# Reading mutations in a TonB minibinder

The starting design is a 64-residue minibinder with no reliably predicted way of sitting on its target, the energy transducer TonB from Christiangramia. Every structure and binding outcome here comes from computation rather than experiment.

Target sequence: MKFISFLSLLFLFSHPIQSQNSEIVAWDEVEKTPVFVGCSESGNISTCSKKAFIDFVINQFNQELISESESAYTLNFRIIIGTDGKLRWSSVKGNNDEIELEGRRILSILPAYSPGLVNDQPVNVMVSYRIELEKQNEISNVRSVDIPPIPRDCENNDDKRTCLAENISRYVNRSFNTDILRSKKKGNSIFRTTVNFVISEQGKIVDITADGENEVFNQEAIRVVSTIPSMRPAILNDKPVAVSYSLPVVVGISNI

Starting binder: MKLYFRLDEDDPEIYVKDVENELEALKFLLETGLRISAEDKDGIPIYFVHAEDGSTYIFTLIEE

Predicted complex (target, then binder):
Amino acid sequence: MKFISFLSLLFLFSHPIQSQNSEIVAWDEVEKTPVFVGCSESGNISTCSKKAFIDFVINQFNQELISESESAYTLNFRIIIGTDGKLRWSSVKGNNDEIELEGRRILSILPAYSPGLVNDQPVNVMVSYRIELEKQNEISNVRSVDIPPIPRDCENNDDKRTCLAENISRYVNRSFNTDILRSKKKGNSIFRTTVNFVISEQGKIVDITADGENEVFNQEAIRVVSTIPSMRPAILNDKPVAVSYSLPVVVGISNI
Amino acid sequence: MKLYFRLDEDDPEIYVKDVENELEALKFLLETGLRISAEDKDGIPIYFVHAEDGSTYIFTLIEE
Repeated sequence: MKFISFLSLLFLFSHPIQSQNSEIVAWDEVEKTPVFVGCSESGNISTCSKKAFIDFVINQFNQELISESESAYTLNFRIIIGTDGKLRWSSVKGNNDEIELEGRRILSILPAYSPGLVNDQPVNVMVSYRIELEKQNEISNVRSVDIPPIPRDCENNDDKRTCLAENISRYVNRSFNTDILRSKKKGNSIFRTTVNFVISEQGKIVDITADGENEVFNQEAIRVVSTIPSMRPAILNDKPVAVSYSLPVVVGISNI
Repeated sequence: MKLYFRLDEDDPEIYVKDVENELEALKFLLETGLRISAEDKDGIPIYFVHAEDGSTYIFTLIEE
């Protein structure tokens, strides 16, 4: 396996390759910026997509890595969003190795963008972010609690976190009414949103929002999440705690 | 500037090419079609090129 991978690299260096994949344009100079999931119908796509990246990082960041005794934690990203909308290059710098490792982990789960365009052609786009991290209080991240919320069907499952995620996804998939998304125009449509909610200290779903660009899709996603049955609450330091949860929802519709 | 290559941290560095600046090094490495992560060690850029089989190739960019 190493020899095959090494020979592939040698081939690339030994033969000229003509590719538009090498052009890099700064975000502030590109004609049309990359579009973060959920920003395609925003009144300002560039601002929406920059904010969405920052919010994604803050929401995914492991709060256990943030000490209250530090005056500030900073995470600096330099990234290139490739011509396929996927992250092609990244540099992560932070206060220490643990913060930088967490930053790289978050980038590894970053959703694909719609690529940036110049004259309707995809280009590589470079952008930098400086993100200041704060300890979040009162509502815990589901990843940072000792015991996650436990749906009834997960009480005997050894992997509670995986079971929770699968339980919520299956429930939403079974309960989602796709008929409201159908169109008279033939073809395929893809709808996306992220539903953010809190699982309270009582195990109830509260504070439901959806940030997709299609409001009909958002309202159905909110309705479905609101019907999720109560579950056992998360536990942190032997106490029930509220936790935040982010649920990506993607539905494809084939209009025949 | 000079771009060097290693298969592993402990391997000797192999000269690849001259580049004018970091941007030219990135353009060169982007032609691999692979995902690249960058680090800085004492002011020296290090690029990790992530192959599809899970292995990582190491490039270092050295000032003359």

Each mutant is made from, and compared with, the best design so far, called the parent.

## A to S at position 38

Problem: Is this mutant worth ordering: should it bind better or worse than the parent?

Solution: Far better, by prediction, and it becomes the parent. The binder now has a defined pose, with S38, in its third strand, hydrogen bonding to target W89 and pairing backbones with target S90. Serine adds a hydroxyl that alanine lacks, which may help fix this strand against the target's.

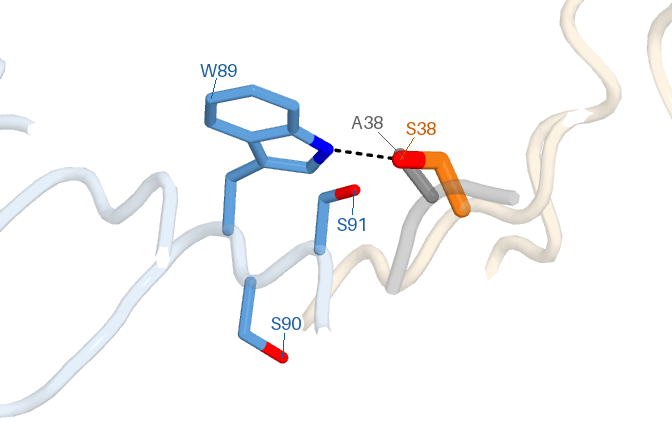
A to S at position 38 beside target W89, S90 and S91, with the old side chain gray, the new one orange and target residues blue. The close-ups each come from a single predicted structure, whose polar contacts are dashed; the description keeps to bonds found in a majority of the models.

## E to D at position 13, K to E at 27, R to L at 35

Problem: Would this mutant outcompete the parent for the target?

Solution: No, it is predicted to lose, and the parent stays. Binder loop position 13 makes no lasting contact either way, and helix position 27 still rests against target I24. In another loop, L35 lies against target R88, where R35 only grazed L87 and R88. The mutations remove positive charge, but none can be blamed individually.

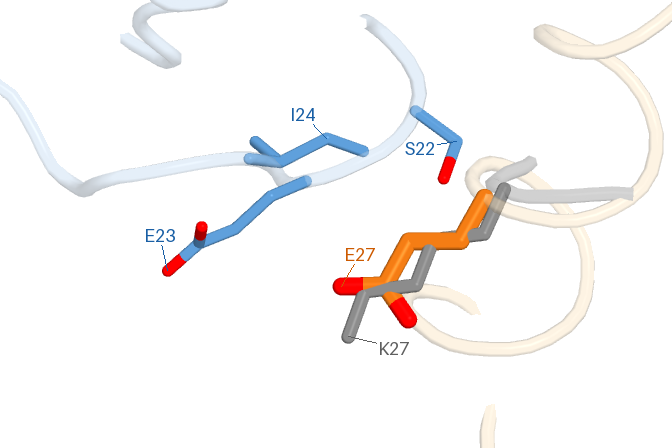
K to E at position 27 near target S22, E23 and I24.

## K to E at position 27

Problem: Does this mutation alone make a weaker binder?

Solution: Yes, far weaker in the prediction, so K27 stays. Both side chains touch target I24. Elsewhere, binder L30 gains target S22 and binder Y57 loses target I4. The charge reversal may be the cost, since target E23 lies nearby and would repel a glutamate.

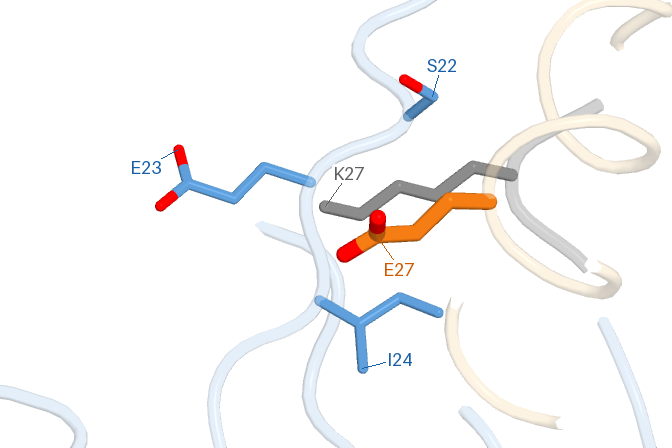
K to E at position 27 with target S22, E23 and I24.

## L to I at position 23

Problem: A quick one: does this improve binding?

Solution: Yes, predicted binding goes up, and I23 is carried forward. This binder helix position trades target I24 for M126, while binder E31 gains target S22 and binder Y57 loses target I4. Isoleucine is similarly hydrophobic but branches closer to the backbone, a shape that may suit the flexible methionine.

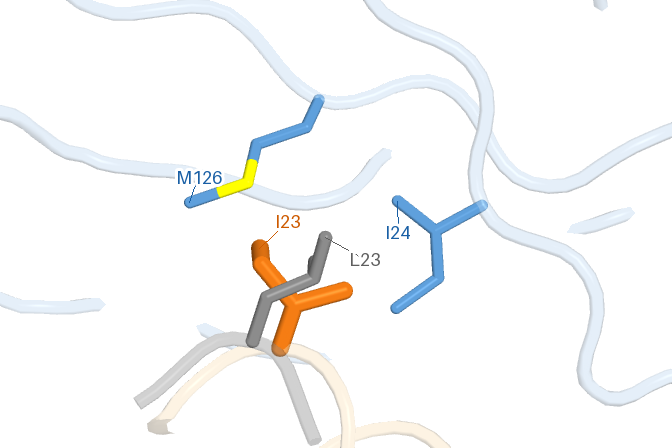
L to I at position 23 with target I24 and M126.

## K to E at position 27, L to V at 34, S to F at 37

Problem: Do these mutations weaken the interaction?

Solution: Yes, the modelled interaction weakens greatly, and all are dropped. In this parent, binder K27 touches target S22 and I24 and forms a salt bridge with target E23. E27 loses that bridge, though it hydrogen bonds to the I24 backbone. Binder loop residue 34 loses its backbone hydrogen bond to target R88, while neighboring G33 gains one. Binder F37 reaches target R104, where serine skimmed W89 and S90. Charge reversal is a plausible contributor, but the effects are entangled.

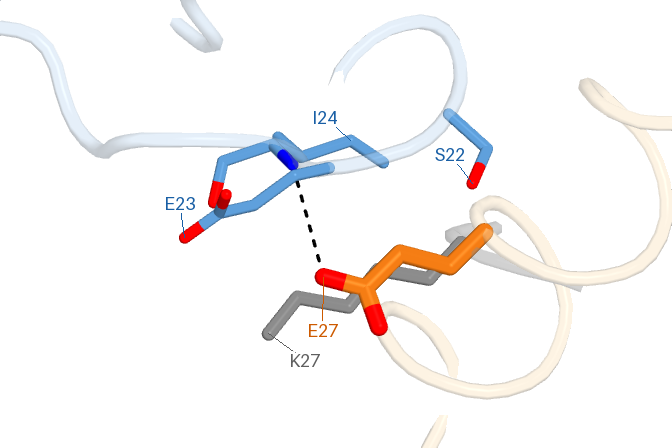
K to E at position 27 beside target S22, E23 and I24.

## E to Q at position 31

Problem: Should this mutant bind better or worse than the parent?

Solution: Neither; predicted binding is about the same, and the parent stays. Binder E31, on the helix, rests against target I17 and S22, whereas Q31 just brushes F13, H15 and I17. The negative charge here appears dispensable.

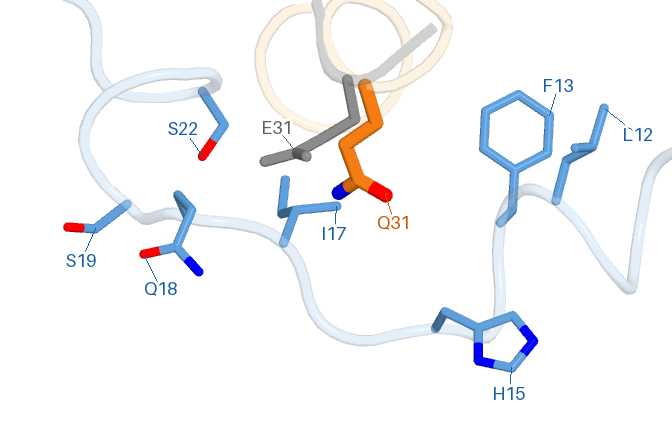
E to Q at position 31 among target F13, H15, I17 and S22.

## K to E at position 27, with I23 in place

Problem: Would this mutant beat the parent to the target?

Solution: No, it is expected to lose by a wide margin, so K27 stays. Binder E27 touches target E23 and I24 and hydrogen bonds to the I24 backbone, but the salt bridge to E23 is gone. Placing like charges together probably costs more than the new bond returns.

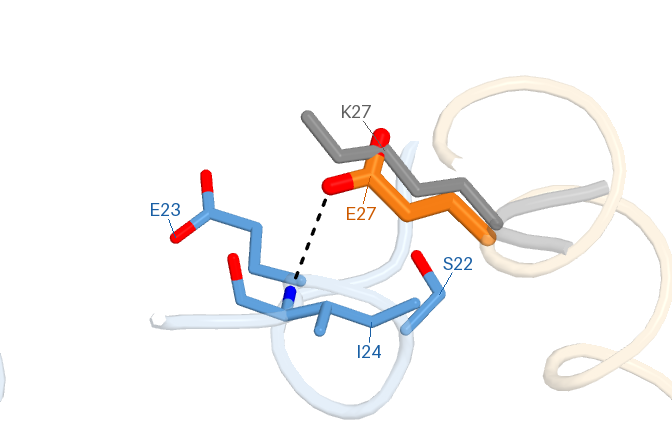
K to E at position 27 alongside target S22, E23 and I24.

## L to V at position 34

Problem: Does this make the design a weaker binder?

Solution: Yes, computed binding is far weaker, and L34 stays. Binder V34 keeps the backbone hydrogen bond to target R88, and binder E22, G33 and S38 even gain contacts. The contacts don't explain the loss; perhaps the shorter, beta-branched valine supports the loop less well.

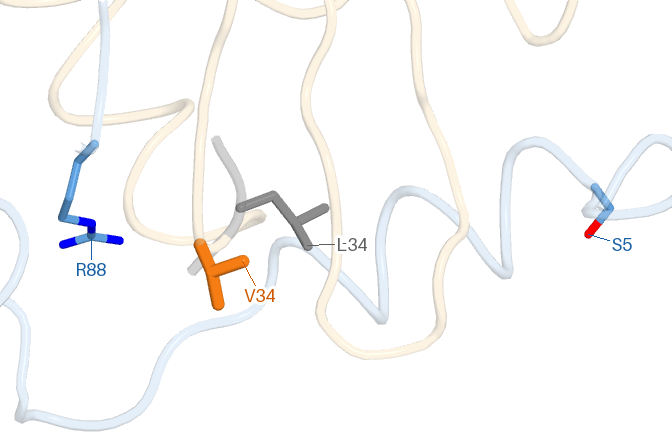
L to V at position 34 near target S5 and R88.

## R to N at position 35

Problem: Does this help the binder hold the target?

Solution: No, it is predicted to bind far worse, so R35 stays. Binder R35 lightly touches target L87, R88 and S90, and N35 still skims the first two. Such faint contacts leave the large drop unexplained, though arginine's length or charge may matter.

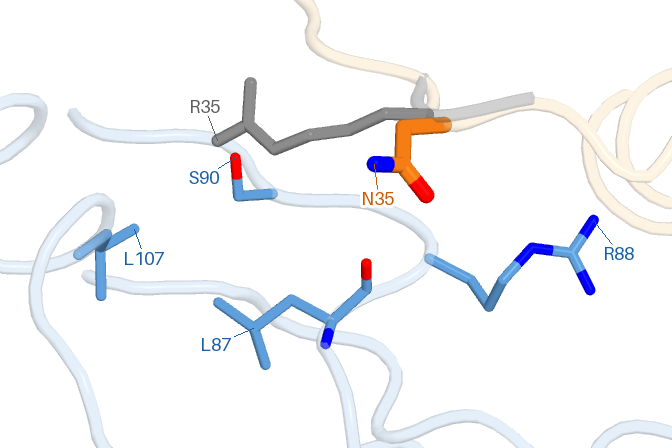
R to N at position 35 near target L87, R88 and S90.

## S to W at position 37, D to S at 53, S to A at 55

Problem: Do these mutations loosen the interaction?

Solution: No, the predicted interaction is essentially unaffected, and none is kept. Despite its bulk, binder W37 only grazes target W89 and S90, as serine did. Binder positions 53, in a loop, and 55, in a strand, lose faint contacts with target M1 and K2. All three seem peripheral.

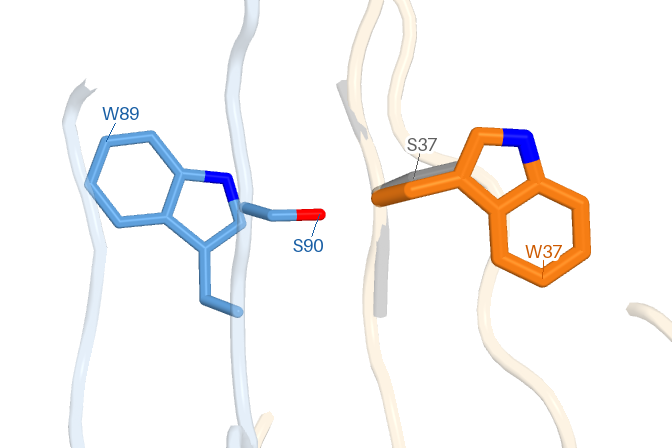
S to W at position 37 beside target W89 and S90.

## I to V at position 36, D to L at 40, E to D at 52

Problem: If ordered, should this mutant bind better or worse?

Solution: Far worse, by prediction, and the parent stays. No dependable pose remains. In the parent, binder strand residue I36 pairs backbones with target R88 and S90 and leans on W89. Binder D40 skims target K93, and binder E52 has no persistent partner. Trimming I36 is a natural suspect, but it is not tested alone.

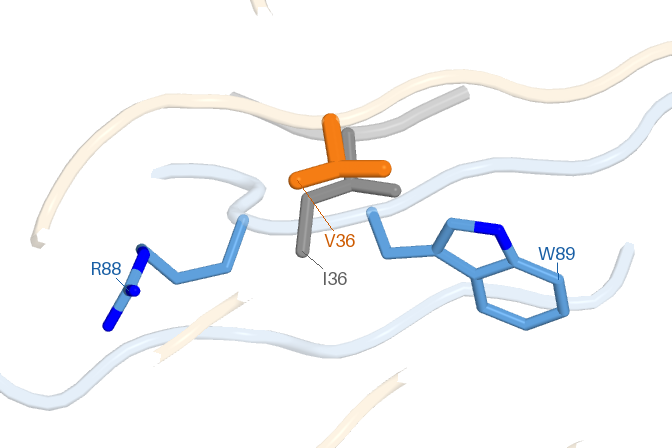
I to V at position 36 with target R88 and W89.

## L to V at position 30

Problem: Would this mutant win a competition with the parent?

Solution: No, it is predicted to bind worse, so L30 stays. From the helix, binder L30 contacts target I24 and R88, with a backbone hydrogen bond to the latter. V30 keeps only the packing against R88, and binder L34 loses its bond to that residue too. Valine seems too short to span both partners.

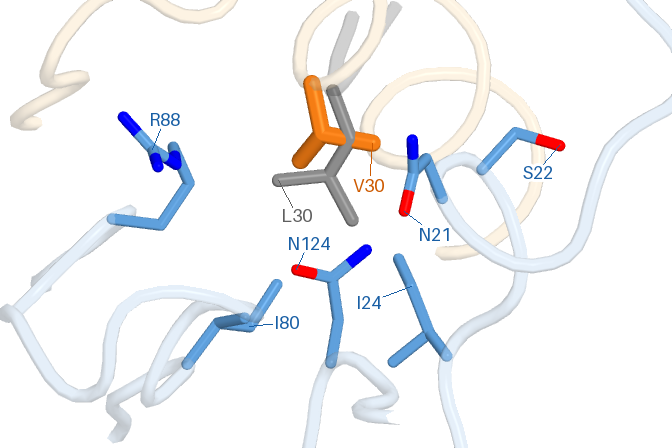
L to V at position 30 among target S22, I24, I80 and R88.

## D to K at position 10, G to A at 33, E to K at 39

Problem: Is this mutant a weaker binder?

Solution: Yes, far weaker as modelled, and it is discarded. The prediction no longer settles on a pose. In the parent, binder D10 has no lasting contact, G33 brushes target R88, and E39 brushes target R104. Alanine might strain the loop, or K39 might repel R104, but this mutant cannot separate the causes.

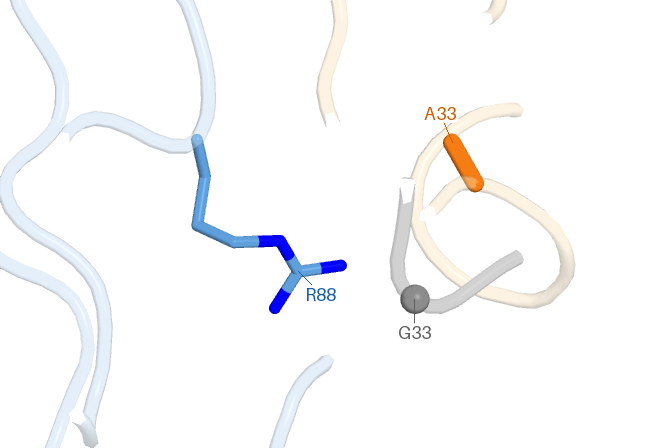
G to A at position 33 next to target R88.

## L to K at position 26

Problem: Does this raise affinity?

Solution: No, predicted affinity falls steeply, and L26 stays. This binder helix residue nestles against target I80 and W89, and with lysine there is no reliable pose. Burying a charge in that hydrophobic patch, close to target R78, is probably costly.

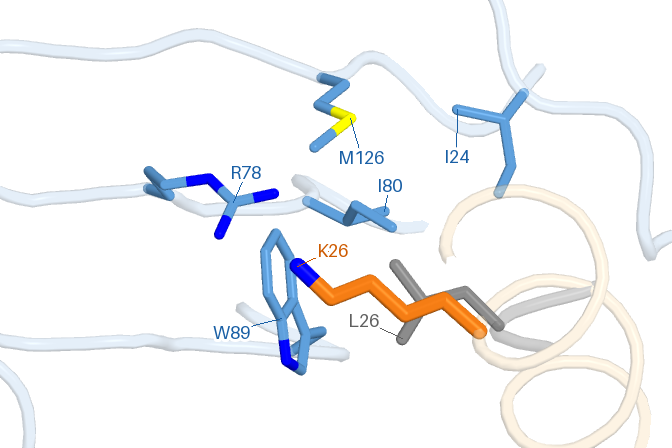
L to K at position 26, laid onto the parent's pose, with target I24, R78, I80, W89 and M126.

## E to Q at position 31, D to E at 40, P to T at 45

Problem: Do these mutations weaken the interaction?

Solution: No, the predicted interaction tightens, and all three are kept. Binder Q31 retains target I17 but loses S22, binder position 40 still grazes target K93, and binder strand position 45 has no regular contact either way. The contacts don't account for the gain. Since Q31 alone made little difference, the other mutations or the combination may be responsible.

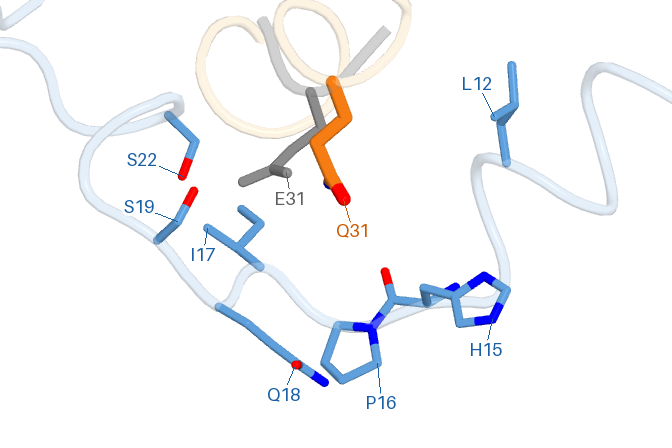
E to Q at position 31 near target H15, I17 and S22.

## The resulting design

That mutant is the best overall, with a confidently modelled interface and far better predicted binding than the start. It carries I23, Q31, S38, E40 and T45.

Final binder: MKLYFRLDEDDPEIYVKDVENEIEALKFLLQTGLRISSEEKDGITIYFVHAEDGSTYIFTLIEE

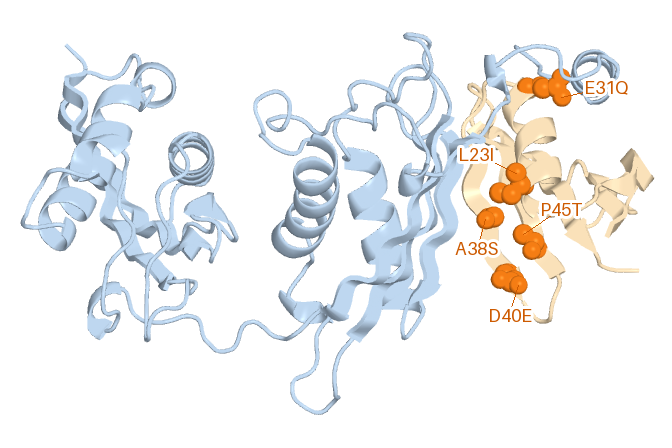
The final complex, with the target pale blue, the binder pale orange and side chains that differ from the start as orange spheres.

## What this target wants

The predictions favor a binder strand paired with target R88 to S90, with isoleucine at binder position 36 against W89 and serine at 38 hydrogen bonding to it. On the binder helix, they favor hydrophobic I23 at target M126, L26 at W89 and L30 across I24 and R88, together with positive K27 near target E23. Binder E22 forms a salt bridge with target R78. Binder F5, L7, F28, Y57 and F59 cover the target's hydrophobic I4, F6, L9 and F13, though none is tested by mutation.

Binder position 31 accepts glutamate or glutamine, and 37, 53 and 55 appear to allow some change. The predictions argue against glutamate at 27, lysine at 26, valine at 30 or 34, and asparagine at 35, however conservative or peripheral some of those mutations look.